# Side-chain swaps in a minibinder against trafficking protein particle complex subunit 6B

The site on Saccharomycetales trafficking protein particle complex subunit 6B is a largely helical surface where leucines and valines lie among charged and polar side chains. A binder must cover the nonpolar patches while accommodating their polar neighbors. Here a 63-residue minibinder attempts this with its first and third helices.

Target sequence: MEVSASALDYLLIEAVPVARDVIEQLGIEDQDEAHHRIELYGYQVGKGLAQVFTRSRPRMVQQLEIIKFVCKNLWEVLYKKQMDNLKTNHRDTYVLVDHNFEFCRRMGTSLPPQATAELAYPYLCFPAGIIRGFLHAMGLSSTVTVEAPELPMVTFNVRIE

Starting binder: MEEEEDEQVEKVFRKILEKYGVKSLEELKEMLNKNEFDELEKVFLEALFDVYDELQEGRRRRR

In silico complex, binder last:
């Protein structure tokens, strides 16, 4: 089933700002708590996406197959490209790299790299949550962390538990 | 205080409501329940309502 690109793109653009505004209306001033809630929103989205993608496809059971699906098929639907690099210890650790993450392309600033990454981090919690939720729905419990020391390059560190 | 928070919440969702041509979250939820969205839109909107429900829950706790 094909998805309207403009409708999905609109929701991807507005969903994180809406989630941030809702969190602020809840009176949450702790940045770690705010980031956690954004990640949880992404987690719920990721679980739902897994249901959509698995209804019309053969079931994936191998861990590497599922991670490759995230890097290729899931990423293509969400961000219009595949991830650029996948590194793994072939057991439980995967490093997924997007050299030019779409939402960070236009975040060029004169700020130092650490300060720029701090500005981007809330927006990166959402795709990190999507990955974790997607993996969970596929039977893989994971920890996903995100790094962006030199935007627009973004790195997701996935540890399967 | 509650009226001000409701107005601010409505403003947060306003762009989404305008996108789908509805005037309230109840109308948008009704469209969702009638399965009038494609499956990916449905995933995002259902998760968005979860965020909204958390806001309403937080308001009740503060009372």
């Amino acid at each position: 089933m094909e998805v309207s690109a403009s409708a999905l793109d609109y929701l991807l653009i507005e969903a994180v700002p809406v989630a941030r505004d809702v969190i602020e209306q809840l009176g949450i001033e702790d940045q770690d708590e705010a980031h956690h809630r954004i990640e949880l929103y992404g987690y719920q989205v990721g679980k739902g996406l897994a249901q959509v993608f698995t209804r019309s496809r053969p079931r994936m059971v191998q861990q590497l197959e599922i991670i490759k699906f995230v890097c290729k098929n899931l990423w293509e639907v969400l961000y219009k490209k595949q991830m650029d690099n996948l590194k793994t210890n072939h057991r439980d650790t995967y490093v997924l790299v997007d050299h030019n993450f779409e939402f960070c392309r236009r975040m060029g600033t004169s700020l130092p790299p650490q300060a720029t990454a701090e500005l981007a981090y809330p927006y990166l919690c959402f795709p990190a949550g999507i990955i974790r939720g997607f993996l969970h729905a596929m039977g893989l419990s994971s920890t996903v962390t995100v790094e962006a020391p030199e935007l627009p390059m973004v790195t997701f560190n996935v540890r399967i538990e | 205080m509650e009226e001000e928070e409701d107005e601010q919440v409505e403003k947060v969702f306003r762009k989404i409501l305008e996108k789908y041509g509805v005037k309230s979250l109840e109308e948008l939820k009704e469209m969702l329940n009638k399965n009038e969205f494609d499956e990916l839109e449905k995933v995002f909107l259902e998760a968005l309502f979860d965020v909204y429900d958390e806001l309403q829950e937080g308001r009740r706790r503060r009372r």

All structures and binding effects come from computation, not experiment. Every swap is made in the binder, on the current lead, which is initially the starting design.

## Trial 1

Under the swap of phenylalanine 44 to valine, predicted binding is essentially unaffected. From helix 3, Phe44 reaches the target's Leu8, Leu11, Leu12, Val45 and Phe126, whereas valine retains only Leu11. A smaller nonpolar group apparently suffices, but the swap is not kept.

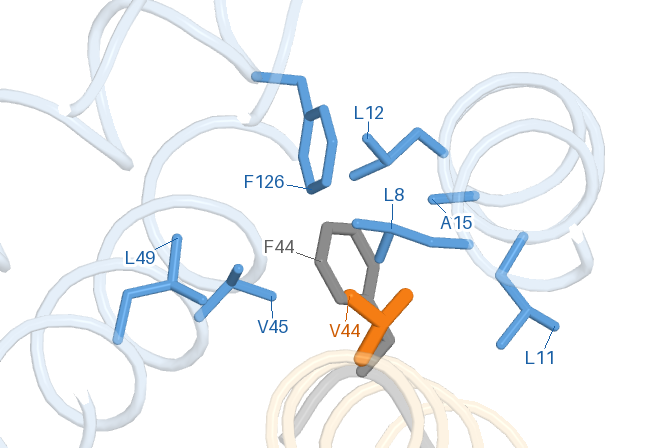
Phenylalanine 44 (gray, old) to valine (orange, new), with target residues in blue, including Leu8, Leu11 and Phe126. These views use one predicted model apiece and draw its polar contacts as dashes; the discussion ignores those that don't recur across predictions.

## Trial 2

According to the structural model, valine 51 to methionine increases binding. This helix 3 residue keeps the target's Tyr41 and trades Val22 for Ala19, while binder Glu54 gains a hydrogen bond to Tyr41. The longer, flexible side chain may fit better between the target's helices. The variant becomes the current lead.

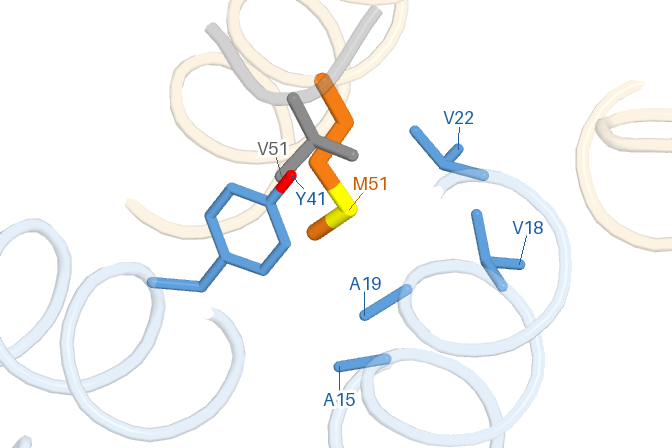
Valine 51 to methionine, near target Ala19, Val22 and Tyr41.

## Trial 3

Predicted binding by the variant combining isoleucine 16 to leucine and leucine 48 to glycine trails that of the current lead. Position 16 still contacts the target's Tyr10, but Gly48 gives up Val18 and only grazes Tyr41. Lost nonpolar packing and glycine's poor helix propensity are plausible causes, though neither swap is isolated.

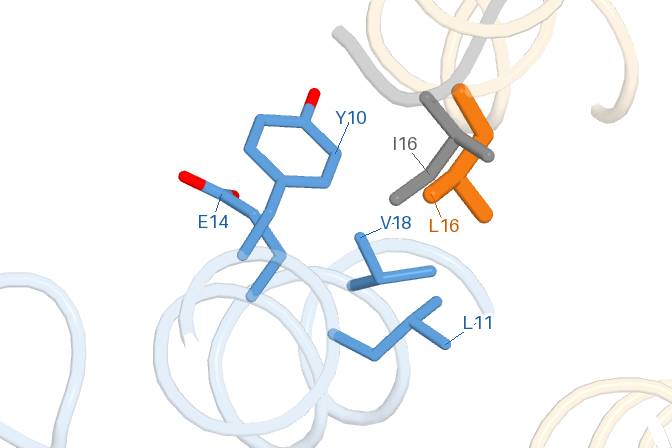
Isoleucine 16 to leucine, near target Tyr10 and Glu14.

## Trial 4

With glutamate 5 changed to glutamine, modelled binding is about the same. Neither side chain makes lasting target contact from this helix 1 position, so its charge seems to matter little. Glu5 stays.

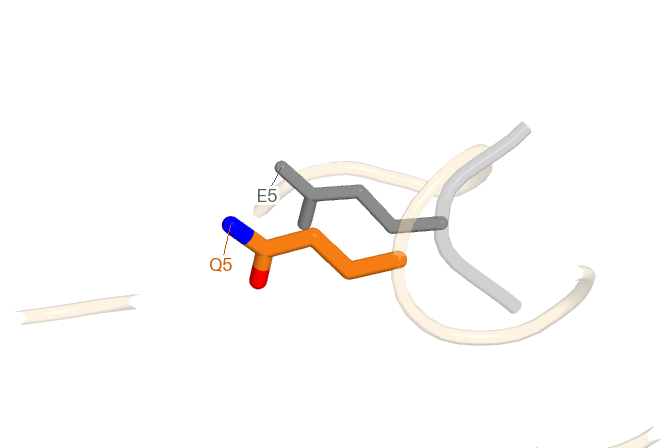
Glutamate 5 to glutamine, with no target residue close enough to show.

## Trial 5

In the model, leucine 55 to phenylalanine decreases binding. Leucine rests on the target's Gln25 and Leu26, while the ring meets Val22, Ile23, Leu26 and Arg37. Binder Ile16, Leu45 and Glu54 lose packing, suggesting that extra bulk late in helix 3 disturbs the wider fit.

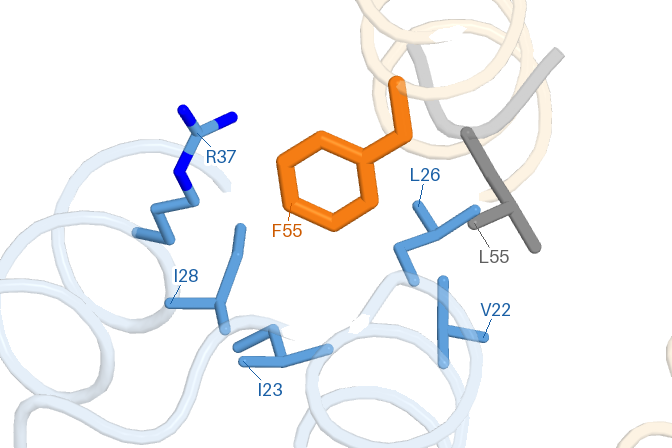
Leucine 55 to phenylalanine, with the old binder overlaid on the new pose, near target Val22, Ile23 and Leu26.

## Trial 6

Computed binding with phenylalanine 44 to arginine and arginine 59 to glutamate falls far below that of the current lead. No reliable bound arrangement emerges. Arg59 had hydrogen-bonded to the target's Gln25, but the likelier problem is a charge introduced into Phe44's nonpolar pocket.

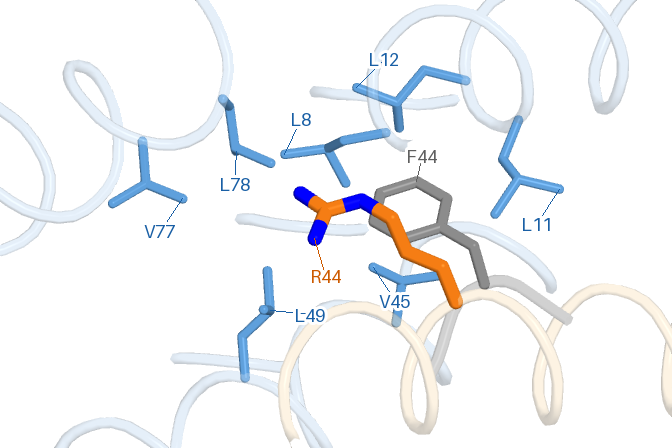
Phenylalanine 44 to arginine, with target Leu8, Leu11, Leu12 and Leu78.

## Trial 7

Under phenylalanine 13 to tyrosine and leucine 55 to phenylalanine, predicted binding is worse. Tyr13 keeps the target's Val18 and adds Val22, which Phe55 also touches. The packing losses of trial 5 recur, pointing to Phe55 as the probable cause.

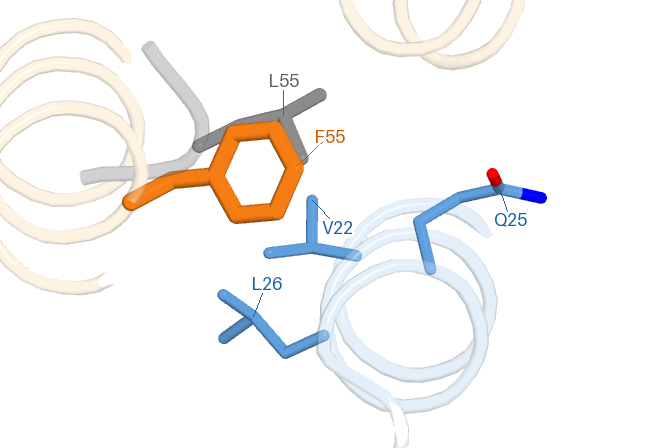
Leucine 55 to phenylalanine, near target Val22, Gln25 and Leu26.

## Trial 8

According to the model, valine 12 to arginine increases binding. On helix 1, valine lay against the target's Asp21 and Gln25. Arginine forms salt bridges with Glu14 and Asp21 and packs along Pro17 and Val18. This match of charge and reach appears to outweigh binder Lys15's loss of its own bridge to Glu14. Arg12 is carried forward.

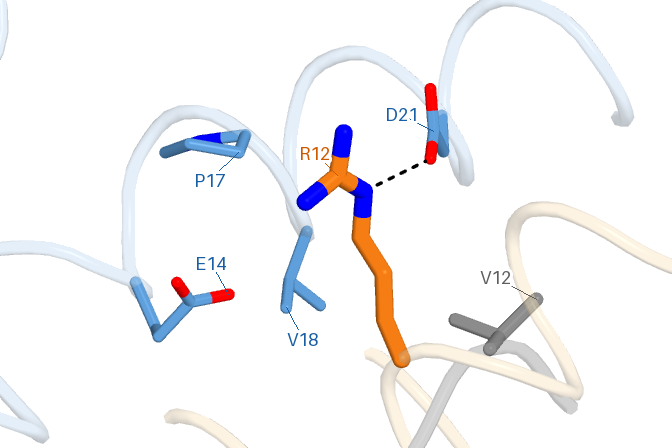
Valine 12 to arginine, with the old binder overlaid on the new pose, near target Glu14, Pro17, Val18 and Asp21.

## Trial 9

Predicted binding with aspartate 6 to glutamate, tyrosine 20 to proline and glutamate 41 to glycine lags far behind that of the current lead. The original residues only brush the target, yet the binder shifts and its Arg12 loses the target's Glu14 and Val18. Proline and glycine may destabilize the helices that position the interface.

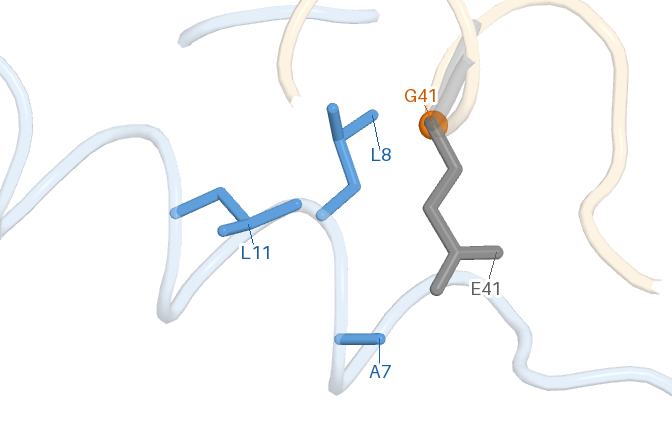
Glutamate 41 to glycine, near target Ala7, Leu8 and Leu11.

## Trial 10

Under phenylalanine 13 to tyrosine and asparagine 35 to glycine, modelled binding is better. Position 13 still lies on the target's Val18, and loop position 35 stays out of contact, so the contacts do not explain the gain. Both swaps enter the current lead.

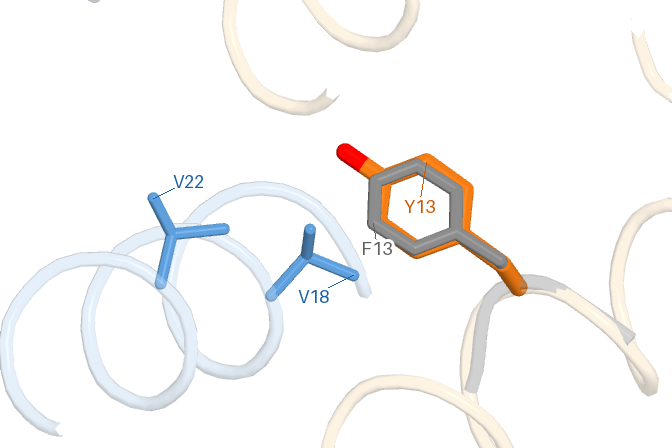
Phenylalanine 13 to tyrosine, near target Val18 and Val22.

## Trial 11

In the structural model, valine 9 to asparagine greatly decreases binding. Valine packs from helix 1 against the target's Asp21, Val22 and Gln25, whereas asparagine just skims Gln25. Binder Arg12 also loses Glu14, Pro17 and Val18, suggesting that Val9 helps seat this helix.

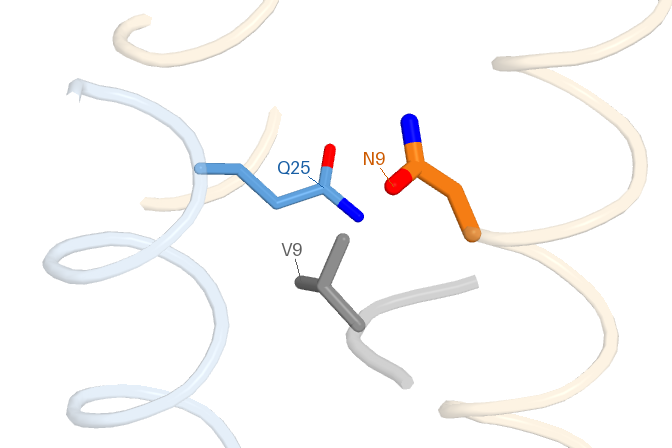
Valine 9 to asparagine, with the old binder overlaid on the new pose, near target Gln25.

## Trial 12

Predicted binding by the phenylalanine 44 to asparagine variant falls far short of that of the current lead. The model cannot place the binder with confidence. Since valine is tolerated, polarity is a likelier cause than size: the pocket's nonpolar side chains offer an amide no hydrogen-bond partners.

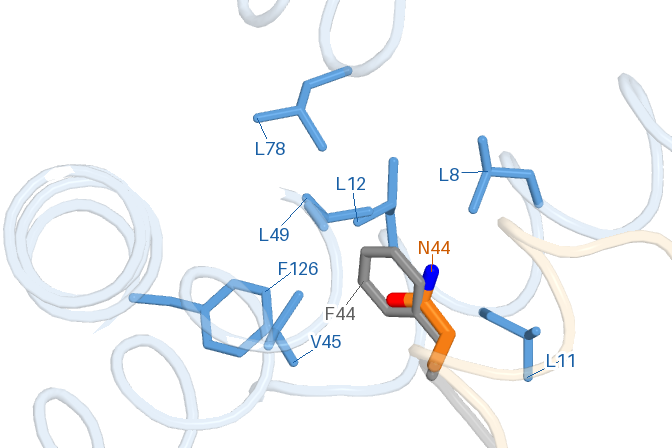
Phenylalanine 44 to asparagine, with target Leu8, Leu11, Leu12 and Phe126.

## Trial 13

Under glutamate 2 to histidine, lysine 42 to arginine and aspartate 50 to threonine, computed binding is better. Positions 2 and 42 remain out of contact. Unlike aspartate, Thr50 on helix 3 packs against the target's Gln44 and hydrogen-bonds to it. That may help, although the swaps also reduce net negative charge and are not tested separately. All three are kept.

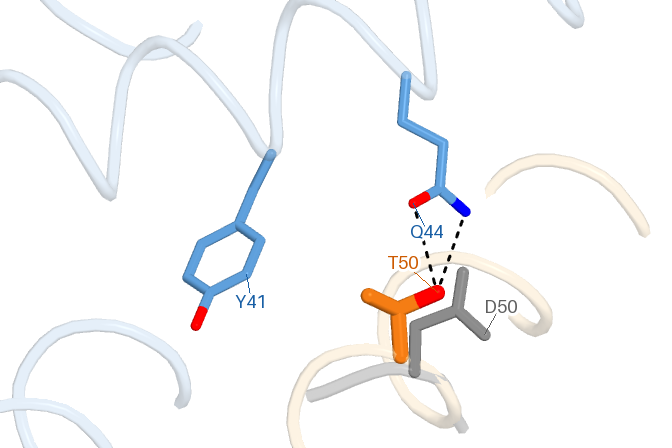
Aspartate 50 to threonine, near target Tyr41 and Gln44.

## Trial 14

According to the model, combining arginine 12 to histidine, lysine 19 to glycine and phenylalanine 44 to leucine decreases binding. His12 hydrogen-bonds to the target's Asp21 but forms neither salt bridge, Gly19 leaves Tyr10, and Leu44 misses Leu78 and Phe126. Given the tolerance for valine at 44, the helix 1 swaps are the likelier causes.

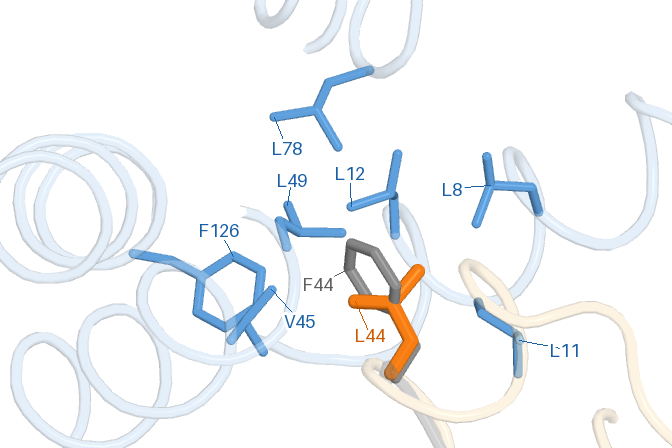
Phenylalanine 44 to leucine, near target Leu8, Leu11, Leu78 and Phe126.

## Trial 15

Predicted binding by the glutamate 41 to aspartate variant resembles that of the current lead. Glutamate skims the target's Ala7, Leu8 and Leu11, and aspartate settles closer to the leucines. Either acid seems acceptable at this edge, and Glu41 stays.

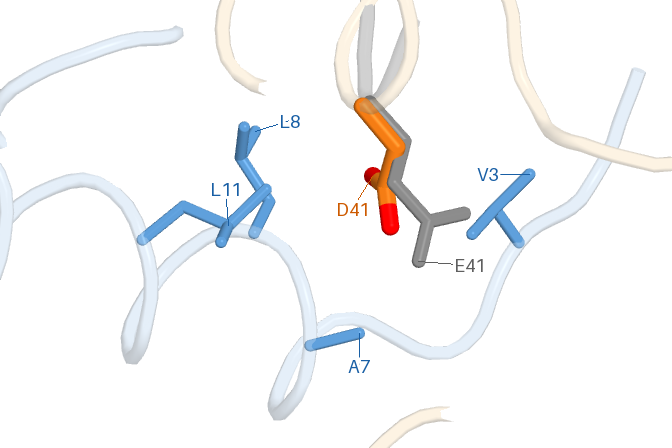
Glutamate 41 to aspartate, near target Ala7, Leu8 and Leu11.

## Trial 16

Under valine 9 to phenylalanine, glutamate 54 to histidine and leucine 55 to asparagine, modelled binding is worse. Phe9 keeps the target's Asp21 but loses Val22. His54 retains the hydrogen bond to Tyr41 without the salt bridge to Arg37, and Asn55 remains on Gln25. Lost packing and lost charge pairing could both contribute.

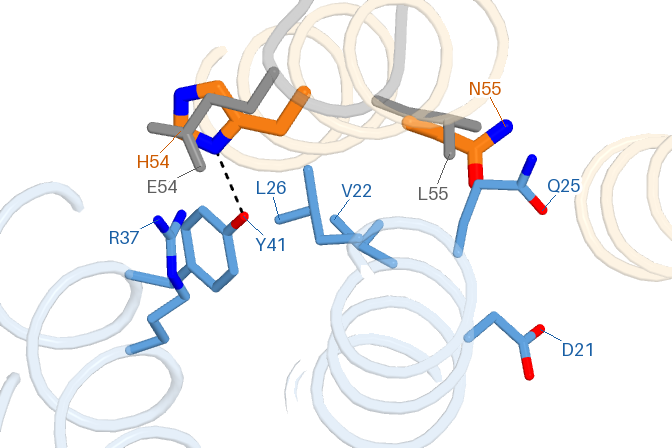
Glutamate 54 to histidine and leucine 55 to asparagine, near target Gln25, Arg37 and Tyr41.

## Trial 17

In the model, leucine 40 to phenylalanine, leucine 45 to valine and leucine 48 to isoleucine together leave binding about the same. Phe40 extends beyond the target's Leu8 and Val52 to Met1, Val3, Leu49, Phe53 and Val77. Val45 loosens from Leu11, and Ile48 keeps Val18. The effects may cancel or each be small, and none of the swaps is kept.

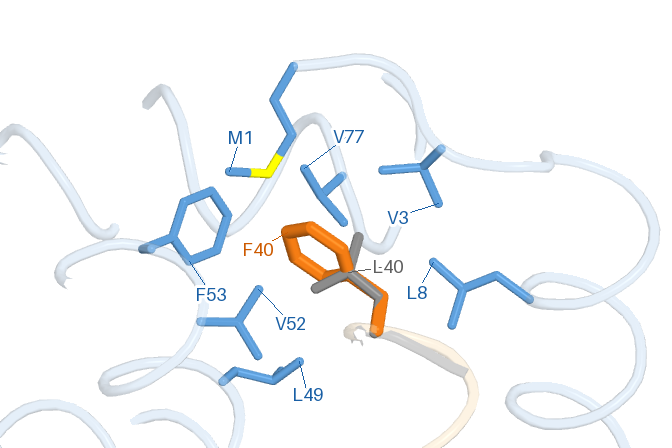
Leucine 40 to phenylalanine, near target Leu8, Val52, Phe53 and Val77.

## Trial 18

Predicted binding by the phenylalanine 44 to valine variant resembles that of the current lead. As in trial 1, valine touches only the target's Leu11. Binder Glu46 gains a backbone hydrogen bond with the target's Gln44, which may partly compensate. Phe44 stays.

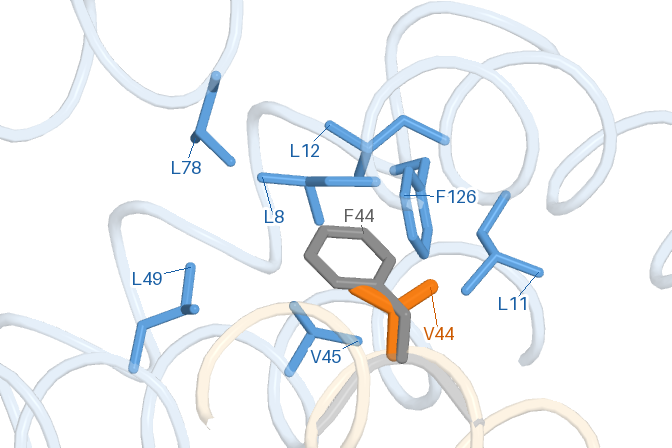
Phenylalanine 44 to valine, near target Leu11, Leu12 and Phe126.

## Trial 19

Under tyrosine 13 to phenylalanine, phenylalanine 44 to valine and glycine 58 to alanine, computed binding is essentially unaffected. Phe13 keeps the target's Val18, Val44 meets Leu11 and Leu12, and Ala58, like glycine, only grazes Leu26. The Tyr13 hydroxyl appears dispensable in this combination. The current lead stands.

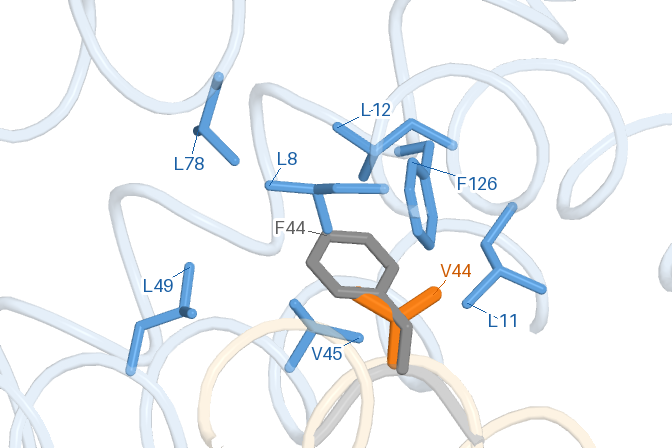
Phenylalanine 44 to valine, near target Leu8, Leu11 and Leu12.

## What the target favors

The best design comes from trial 13 and carries His2, Arg12, Tyr13, Gly35, Arg42, Thr50 and Met51. It is predicted to bind far better than the start, with a confidently modelled interface.

Final binder: MHEEEDEQVEKRYRKILEKYGVKSLEELKEMLNKGEFDELERVFLEALFTMYDELQEGRRRRR

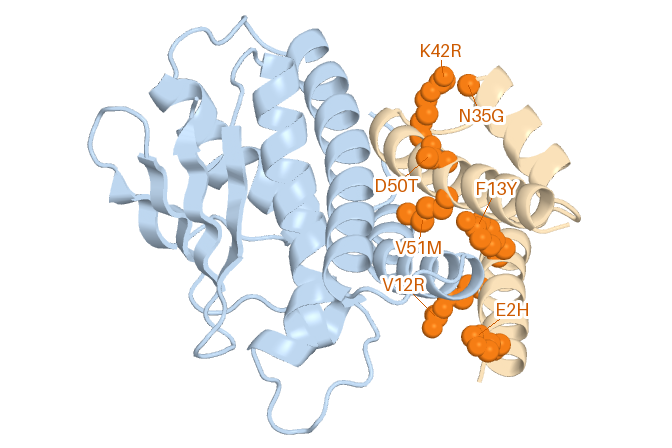
The final complex, with the target pale blue, the binder pale orange and side chains that differ from the start as orange spheres.

The predictions favor a nonpolar face on helix 3, formed by binder positions 40, 43, 44, 48 and 51. Position 44 needs a hydrophobic side chain facing the target's Leu11 and its neighbors, although valine serves about as well as phenylalanine. Methionine outperforms valine at 51, beside the target's Ala19 and Tyr41. On helix 1, the predictions favor valine at 9 and arginine at 12, which pairs with the target's Glu14 and Asp21.

Around this core, binder Glu39 and Glu54 pair with the target's Arg55 and Arg37, and binder Thr50 hydrogen-bonds to Gln44, though their individual contributions remain untested.

The predictions disfavor polar or charged residues at binder position 44, asparagine at 9 and phenylalanine at 55. Less certainly, they argue against introducing glycine or proline into the contacting helices. Wider contact alone does not ensure better predicted binding.